The target, a glycosyl transferase family 28 C-terminal domain-containing protein from Cellvibrionales, poses a problem of mixed chemistry: the helices at this site present leucine, isoleucine, methionine and phenylalanine among charged and polar side chains. A binder has to cover the greasy patches while accommodating their polar neighbours.

Target sequence: MIFVSVGTQLPFERLIRSMDFWSEENPDKEVFAQVGKTDYTPCFMAFSEKLSPAEYTEKVNNADLIVSHVGMGTIITGLEHFKKMILMPRLAEMGEHRNDHQLGTAEKFSHIDSIVIVNSEYELKEAIDEHLSETRNNSVSTNVRTSPELINKLRDFIKTG

Starting design, a three-helix minibinder of 63 residues: SIRSRIQKILDFLRRVVKHNPSDDAKDVYKLIDRVAKKKTDDPEEMFEMLSQVVLVVLILFSN

Computed backbone of the complex, before any changes:
Amino acid sequence: MIFVSVGTQLPFERLIRSMDFWSEENPDKEVFAQVGKTDYTPCFMAFSEKLSPAEYTEKVNNADLIVSHVGMGTIITGLEHFKKMILMPRLAEMGEHRNDHQLGTAEKFSHIDSIVIVNSEYELKEAIDEHLSETRNNSVSTNVRTSPELINKLRDFIKTG
Amino acid sequence: SIRSRIQKILDFLRRVVKHNPSDDAKDVYKLIDRVAKKKTDDPEEMFEMLSQVVLVVLILFSN
Repeated sequence: MIFVSVGTQLPFERLIRSMDFWSEENPDKEVFAQVGKTDYTPCFMAFSEKLSPAEYTEKVNNADLIVSHVGMGTIITGLEHFKKMILMPRLAEMGEHRNDHQLGTAEKFSHIDSIVIVNSEYELKEAIDEHLSETRNNSVSTNVRTSPELINKLRDFIKTG
Repeated sequence: SIRSRIQKILDFLRRVVKHNPSDDAKDVYKLIDRVAKKKTDDPEEMFEMLSQVVLVVLILFSN
């Protein structure tokens, strides 16, 4: 299941439309979207305006892929649950955010293996299709772990003092 | 103890966040608090959770 979220305060129609169009082209793939307040009604994916904290956690746990905006809460939640994330930064020039803070966040997190930054509908579609191809071909767990090197360094530091 | 050392690391990370004001600080404090309160007997789970906190703080504030 692909879980799409846009956060709680601002619409992100560009992302929601992009995922709805992708769902039209991929009817055998389960997509659920938390769409927030928006004038756009998805036609090809399941959706809800809001999710309770328990519902949100359930969607994250059941997700094979998270698609969202570049919000710090989203990034932290995805990392905590070991989920692959494809993130589209909100743009001030399109009225999606007050400023371009999400572009800065995206740059900082673009090198994390479990995070892919996309800036357009085209890039979003390519990133999702690549993820699905890799999952089919590679027999790798859908859960992405923190770097084993970092975990090992921390374990050694804590155990040896 | 291992738990005591983990708490020292988390306290250090809280100081890093405090000295580097950011719009993201609230979310990072929430993450640190969740890890500090996690009641688990599995040391590997604790190390994974701690590594996630360290990674987030380093990425946000290591410039």

All structures and outcomes here are computed, with each effect inferred by comparing predicted interfaces, and nothing is measured. At the start, binder helix 1 lies against the target's Phe157 and Ile158, helix 2 meets its Met72, Ile76, Glu80 and His101, and helix 3 spans both regions. Each variant is made from the best design so far, called the reference, and compared with it.

The first variant, L50K+L55F, replaces helix 3 leucines that rest on the target's Leu154 and Ile112, respectively. After these changes, the binder shows a large loss in predicted affinity, and no reliable complex is modelled. A charge beside Leu154 is a plausible cause, though the bulkier phenylalanine may contribute.

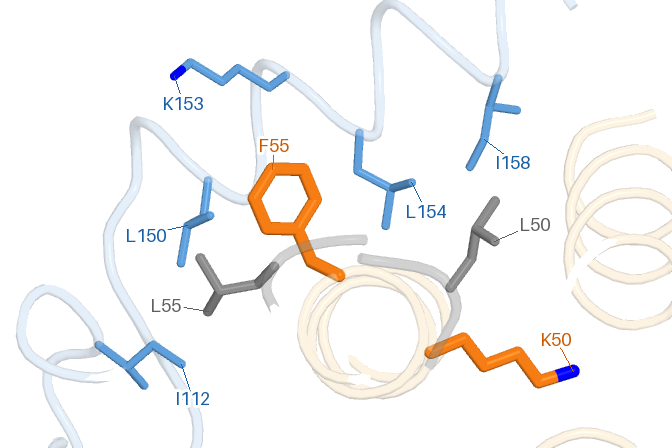
L50K+L55F near target Ile112, Leu150 and Leu154, with old side chains gray, new ones orange and target residues blue. Throughout, dashed lines are the polar contacts of just the one model drawn; the text goes by what most predictions agree on, which may be fewer bonds.

R34K+L55E alters the helix 2 arginine that pairs with the target's Glu80, along with the leucine against its Ile112. This pair is predicted to weaken the interaction greatly, leaving the binder's placement uncertain. Lysine preserves the positive charge, so suspicion falls more on the glutamate near hydrophobic residues, but neither change is tested alone.

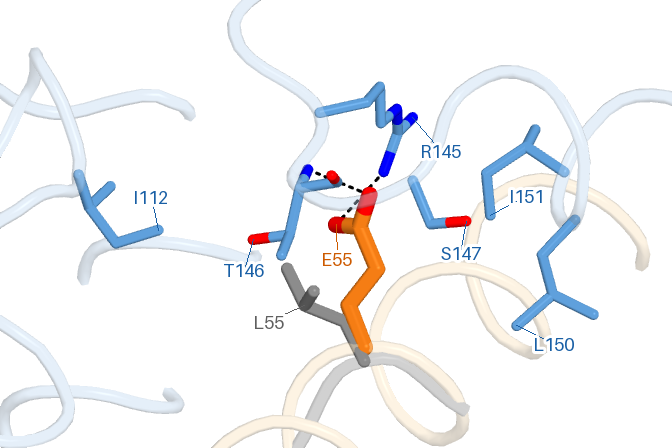
L55E among target Ile112, Thr146 and Leu150.

L50A trims the leucine on target Leu154 to a methyl group. It leaves the binder's modelled hold looser than that of the reference. No dependable pose emerges, but the result suggests that the leucine's nonpolar bulk supports either the interface or the binder's own fold.

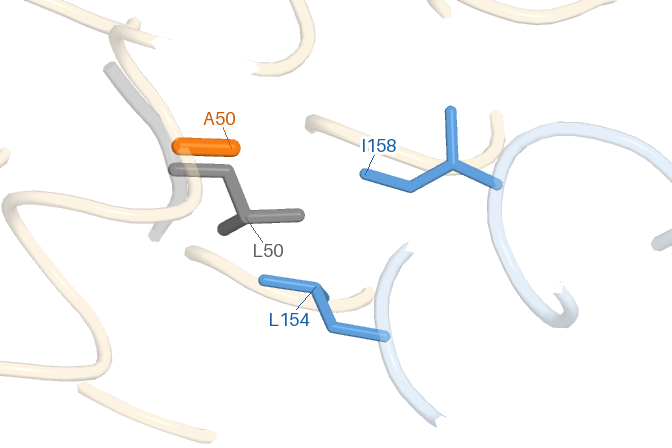
L50A beside target Leu154 and Ile158.

S51A removes the hydroxyl from a helix 3 serine lying against the target's Thr146 and Leu150. Compared with the reference, it produces tighter predicted binding. Ala51 keeps the Leu150 contact, and binder Ile2 now reaches target Lys159. A methyl group probably suits this largely nonpolar spot because a hydroxyl is costly to take out of water. This variant becomes the reference.

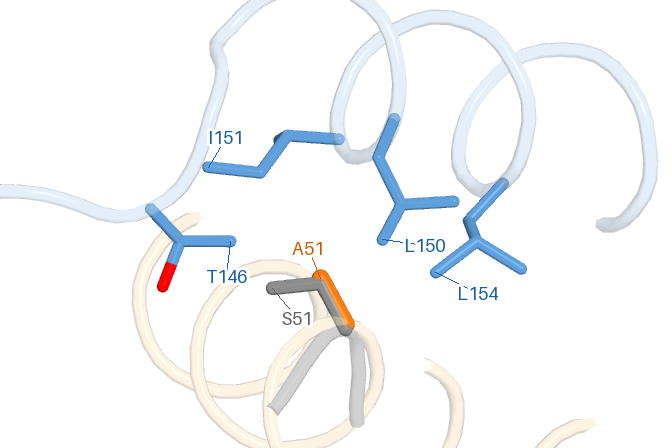
S51A with target Thr146, Leu150, Ile151 and Leu154.

I6T+E48R changes a helix 1 isoleucine on target Ile158 and a helix 3 glutamate that touches target Phe82 and Ile151 and forms a salt bridge with Arg145. Once both are introduced, the computed interaction weakens. Thr6 only grazes Ile158, while Arg48 skims Thr146 and Ile151, and the salt bridge is gone. Reduced packing and the reversed charge could each be responsible.

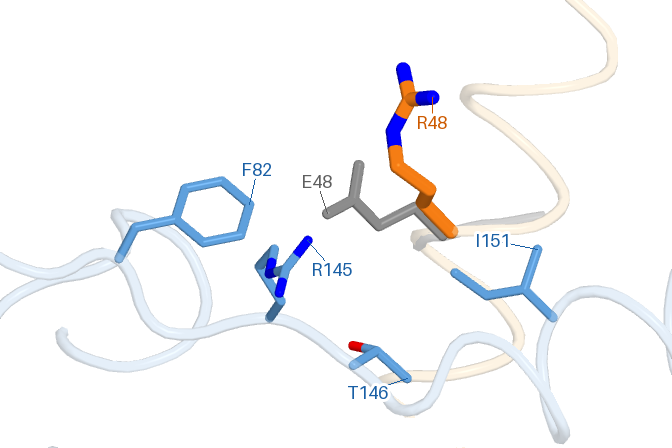
E48R near target Phe82, Arg145, Thr146 and Ile151.

D24H replaces the helix 2 aspartate that sits on the target's Met72 and hydrogen-bonds to its His101. After this change, predicted affinity falls far below that of the reference, and the binder finds no convincing position. A larger, mostly neutral ring probably cannot reproduce the compact carboxylate's hydrogen bond.

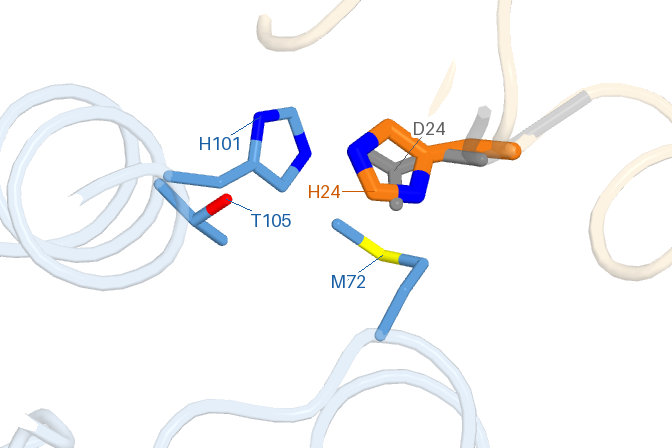
D24H with target Met72, His101 and Thr105.

F47D puts an aspartate in place of the helix 3 ring that lies across the target's Arg155, Ile158 and Lys159. The change is expected to weaken the interaction severely, and it yields no trustworthy complex. Although the basic neighbours might seem to invite an acid, this position apparently depends on covering their hydrocarbon stems and the adjacent nonpolar surface.

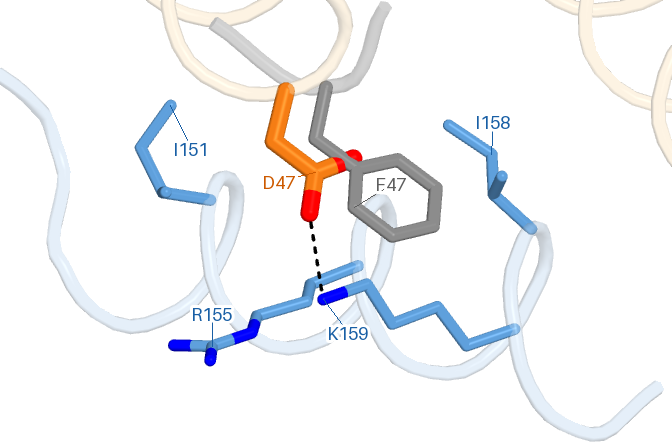
F47D facing target Ile151, Arg155, Ile158 and Lys159.

D27Y enlarges a helix 2 residue that touches target Met72. It leaves the predicted grip on the target looser. The tyrosine reaches Met72, Gly73 and Ile76, but hydrogen bonds disappear between binder Asp24 and target His101, and between the binder's Leu60 backbone and target Lys108. The ring may shift the binder enough to outweigh the added packing, even with new contacts from binder Gln52.

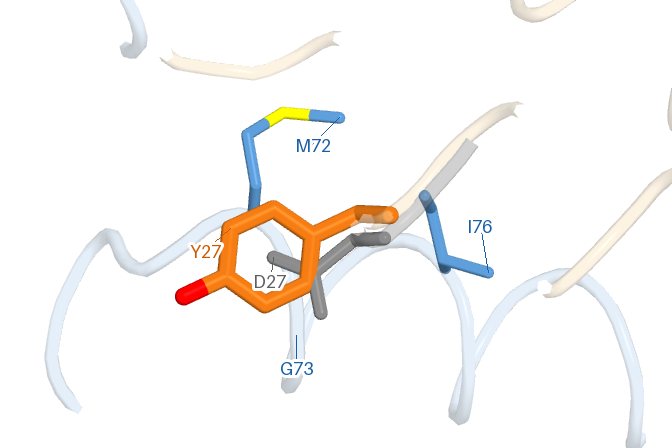
D27Y beside target Met72, Gly73 and Ile76.

A51Q lengthens the small side chain against target Leu150. Relative to the reference, it produces much looser computed binding, with no well-defined pose. The likely explanation is that helix 3 approaches the target too closely here to admit a long polar group.

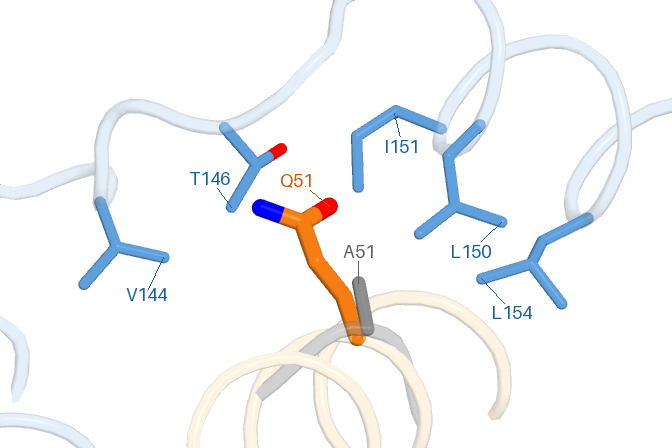
A51Q among target Thr146, Leu150, Ile151 and Leu154.

D23A+V56W changes a loop aspartate that brushes target His101 and a helix 3 valine in light contact with target Met72, Leu79 and Phe109. Once the pair is introduced, the predicted interaction weakens sharply, and the complex cannot be modelled with confidence. Tryptophan may overfill the available space, although the effect of the alanine cannot be separated out.

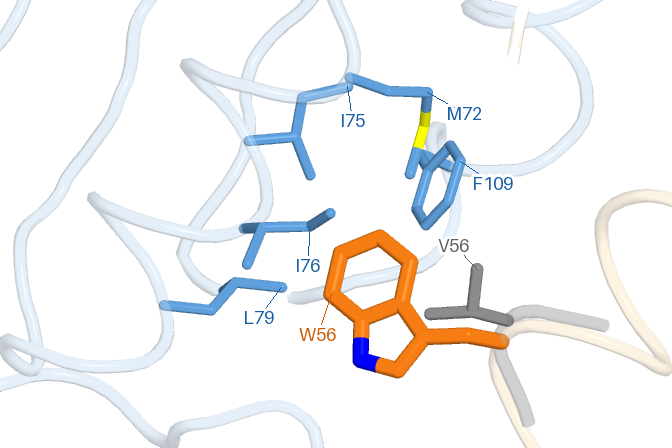
V56W near target Met72, Ile76, Leu79 and Phe109.

E48M+A51F replaces the glutamate paired with target Arg145 and the alanine on target Leu150. The binder then shows a steep drop in expected affinity and has no reliable placement. Crowding at position 51 would agree with the glutamine result, but removing the salt bridge may also matter.

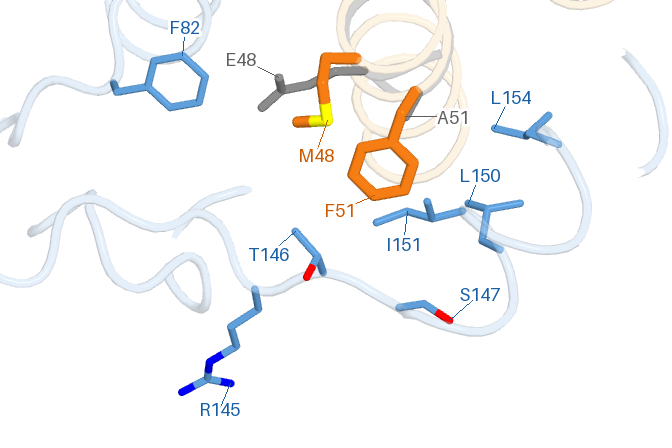
E48M+A51F with target Phe82, Arg145, Leu150 and Ile151.

D23P+L55S changes the loop aspartate at the edge of target His101 and the leucine on target Ile112. Together they are predicted to strengthen the interaction. Pro23 settles against His101, Ser55 lightly contacts target Thr146 and Leu150, and binder Asp24 gains a hydrogen bond to target Thr105. Proline may steady the entry to helix 2, though neither change can take sole credit. Both are carried into the new reference.

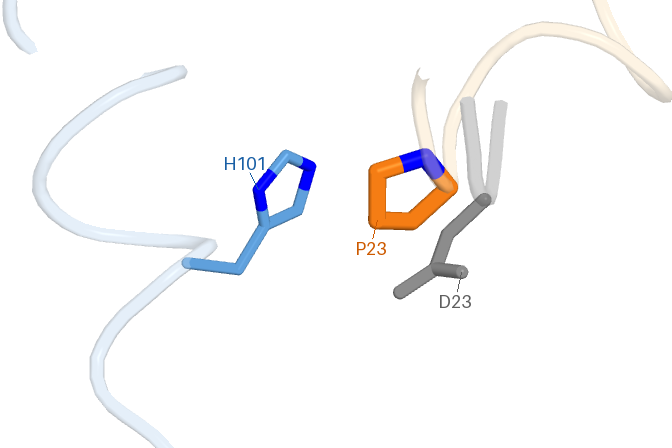
D23P next to target His101.

I2E+F47L alters a helix 1 isoleucine on target Ile158 and the phenylalanine over target Arg155, Ile158 and Lys159. It leaves the modelled hold tighter. Glu2 still touches Ile158, Leu47 now lies against target Ile151, Leu154 and Arg155, and binder Glu48 gains a hydrogen bond to target Thr146. Leucine may fit this helix face better, or the glutamate may suit the nearby positive charges. The pair is kept in the reference.

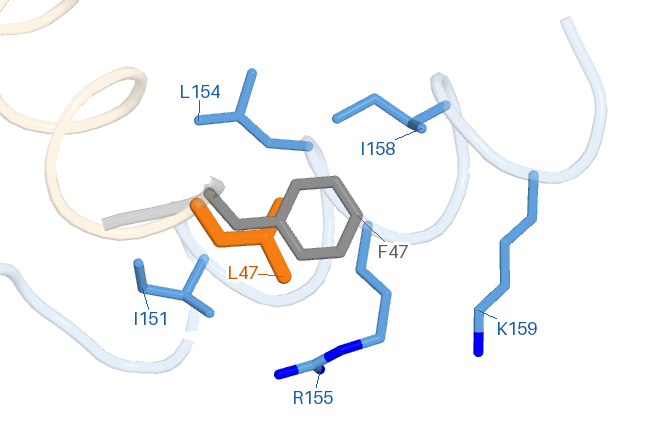
F47L among target Ile151, Leu154, Arg155 and Ile158.

L50M exchanges a leucine that by now only skims the target's Leu154 and Ile158. Compared with the reference, it produces about equivalent predicted binding. Methionine makes marginal contact with Leu154 and presumably supplies similar nonpolar volume. The reference retains leucine.

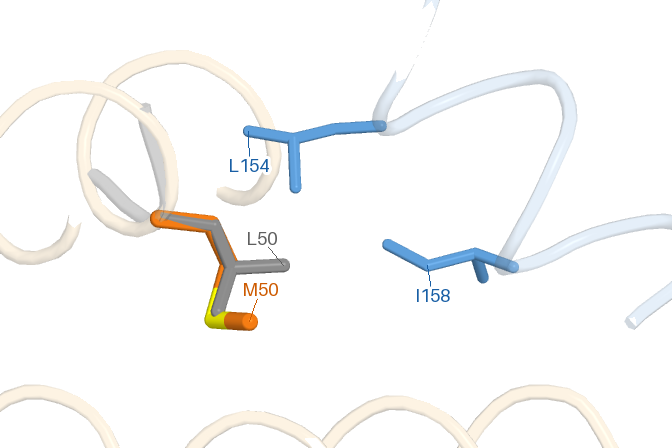
L50M beside target Leu154 and Ile158.

I6F substitutes a ring for the helix 1 isoleucine resting on target Ile158. Once it is introduced, the computed interaction weakens. Despite its size, Phe6 hardly meets Ile158, and binder Ala51 loses a contact with target Ile151. Threonine also makes poor contact here, which suggests that the shape of isoleucine matters.

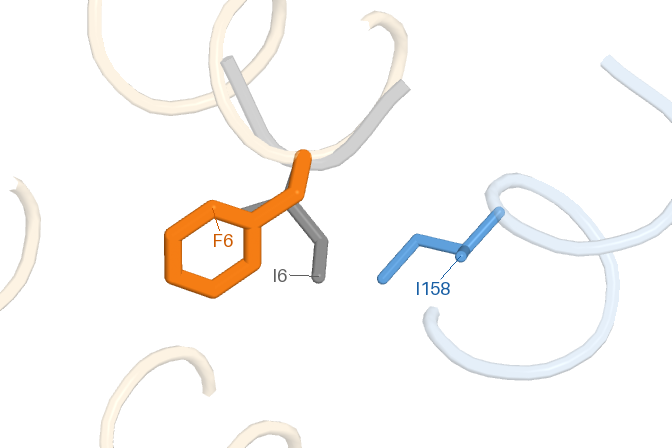
I6F next to target Ile158.

L31F changes the helix 2 leucine lying on the target's Ile76 and Glu80. After this change, the binder shows a gain in predicted affinity. Phe31 has the same partners, so the contacts alone do not explain the gain, though a broad ring may cover them more fully. This variant becomes the reference.

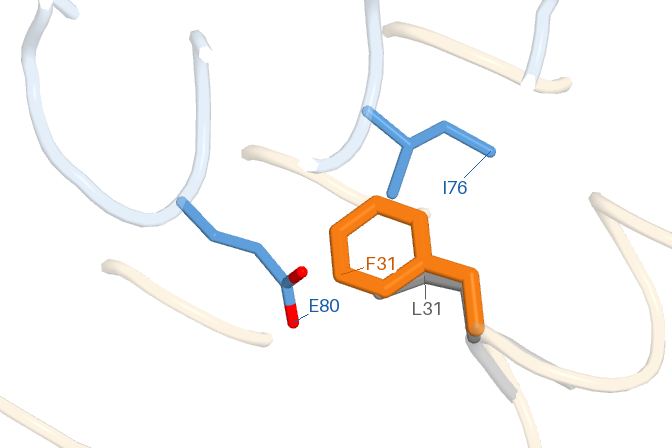
L31F with target Ile76 and Glu80.

R5F+L47D replaces a helix 1 arginine that lies along the target's C-terminal residues and hydrogen-bonds to the backbone of Ile158 and Lys159, plus the leucine on target Ile151, Leu154 and Arg155. The combination is predicted to weaken the interaction greatly. Phe5 moves onto Arg155, which Asp47 scarcely reaches. Binder Phe12 picks up target Phe157, but binder Glu2, Ile6 and Ile9 lose their packing. The missing hydrogen bonds probably add to the cost already seen for aspartate at position 47.

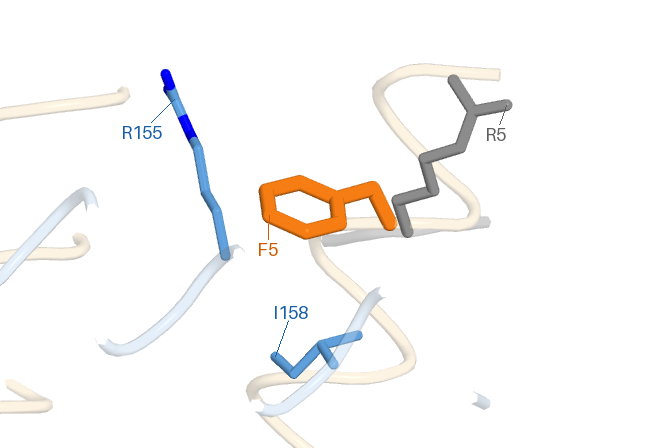
R5F near target Arg155 and Ile158, with the old binder superimposed on the new pose.

L50E places an acid where leucine lightly touches target Leu154 and Ile158. It leaves the expected hold far looser, with no credible bound arrangement. Taken with the lysine, alanine and methionine variants, this suggests that position 50 needs uncharged bulk even when its direct contact is slight.

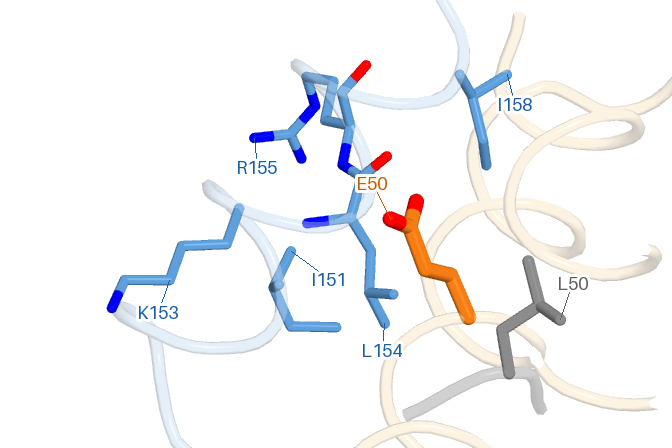
L50E near target Lys153, Leu154 and Ile158, with the variant overlaid on the earlier design's pose.

Q52R replaces the helix 3 glutamine that hydrogen-bonds to the backbone of target Leu79. Against the reference, it produces looser predicted binding. Arginine keeps that bond, adds another to the backbone of target Val144 and leans on Leu79 and Phe82, while binder Asp27 loses touch with target Gly73. These contacts do not readily explain the loss; positive charge near target Arg145 is one possibility.

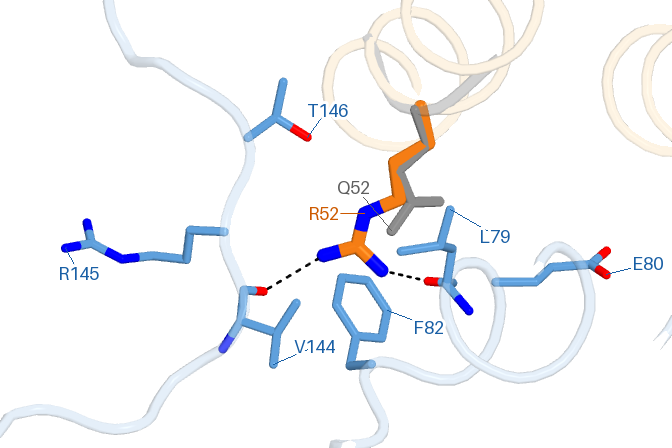
Q52R among target Leu79, Phe82, Val144 and Arg145.

The best design overall carries I2E+D23P+L31F+F47L+S51A+L55S. It is predicted to bind far better than the starting design, with a confidently modelled interface.

Final sequence: SERSRIQKILDFLRRVVKHNPSPDAKDVYKFIDRVAKKKTDDPEEMLEMLAQVVSVVLILFSN

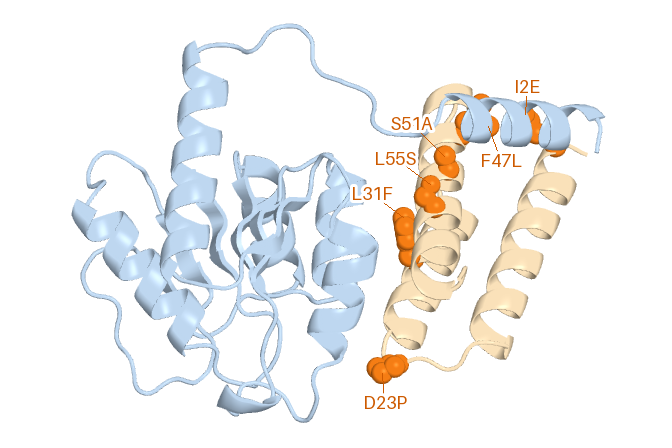
The whole final complex, with the target pale blue, the binder pale orange and side chains that differ from the start as orange spheres.

The predictions favor closely fitted nonpolar side chains along the target helix from Leu150 to Ile158. On the binder, that means a small alanine at 51, leucine or phenylalanine at 47, leucine or methionine at 50, and isoleucine at 6. Across the site, they favor phenylalanine at 31 over target Ile76 and Glu80. Proline at 23 with serine at 55, and glutamate at 2 with leucine at 47, are supported as improvements only in those pairs.

The favored designs also keep specific polar links: binder Asp24 to target His101, binder Arg5 to the target's C-terminal backbone, binder Gln52 to the backbone of target Leu79, and binder Glu48 to target Arg145 or Thr146. Salt bridges from binder Arg34 and Glu44 to target Glu80 and Arg155 persist, as does the packing of binder Ile59 and Leu60 on target Phe109, though none is tested alone.

The predictions argue against acids at binder positions 47 and 50, large side chains at 51, histidine at 24 and phenylalanine at 6. They also disfavor tyrosine at 27 and arginine at 52, even though both touch more of the target than the residues they replace.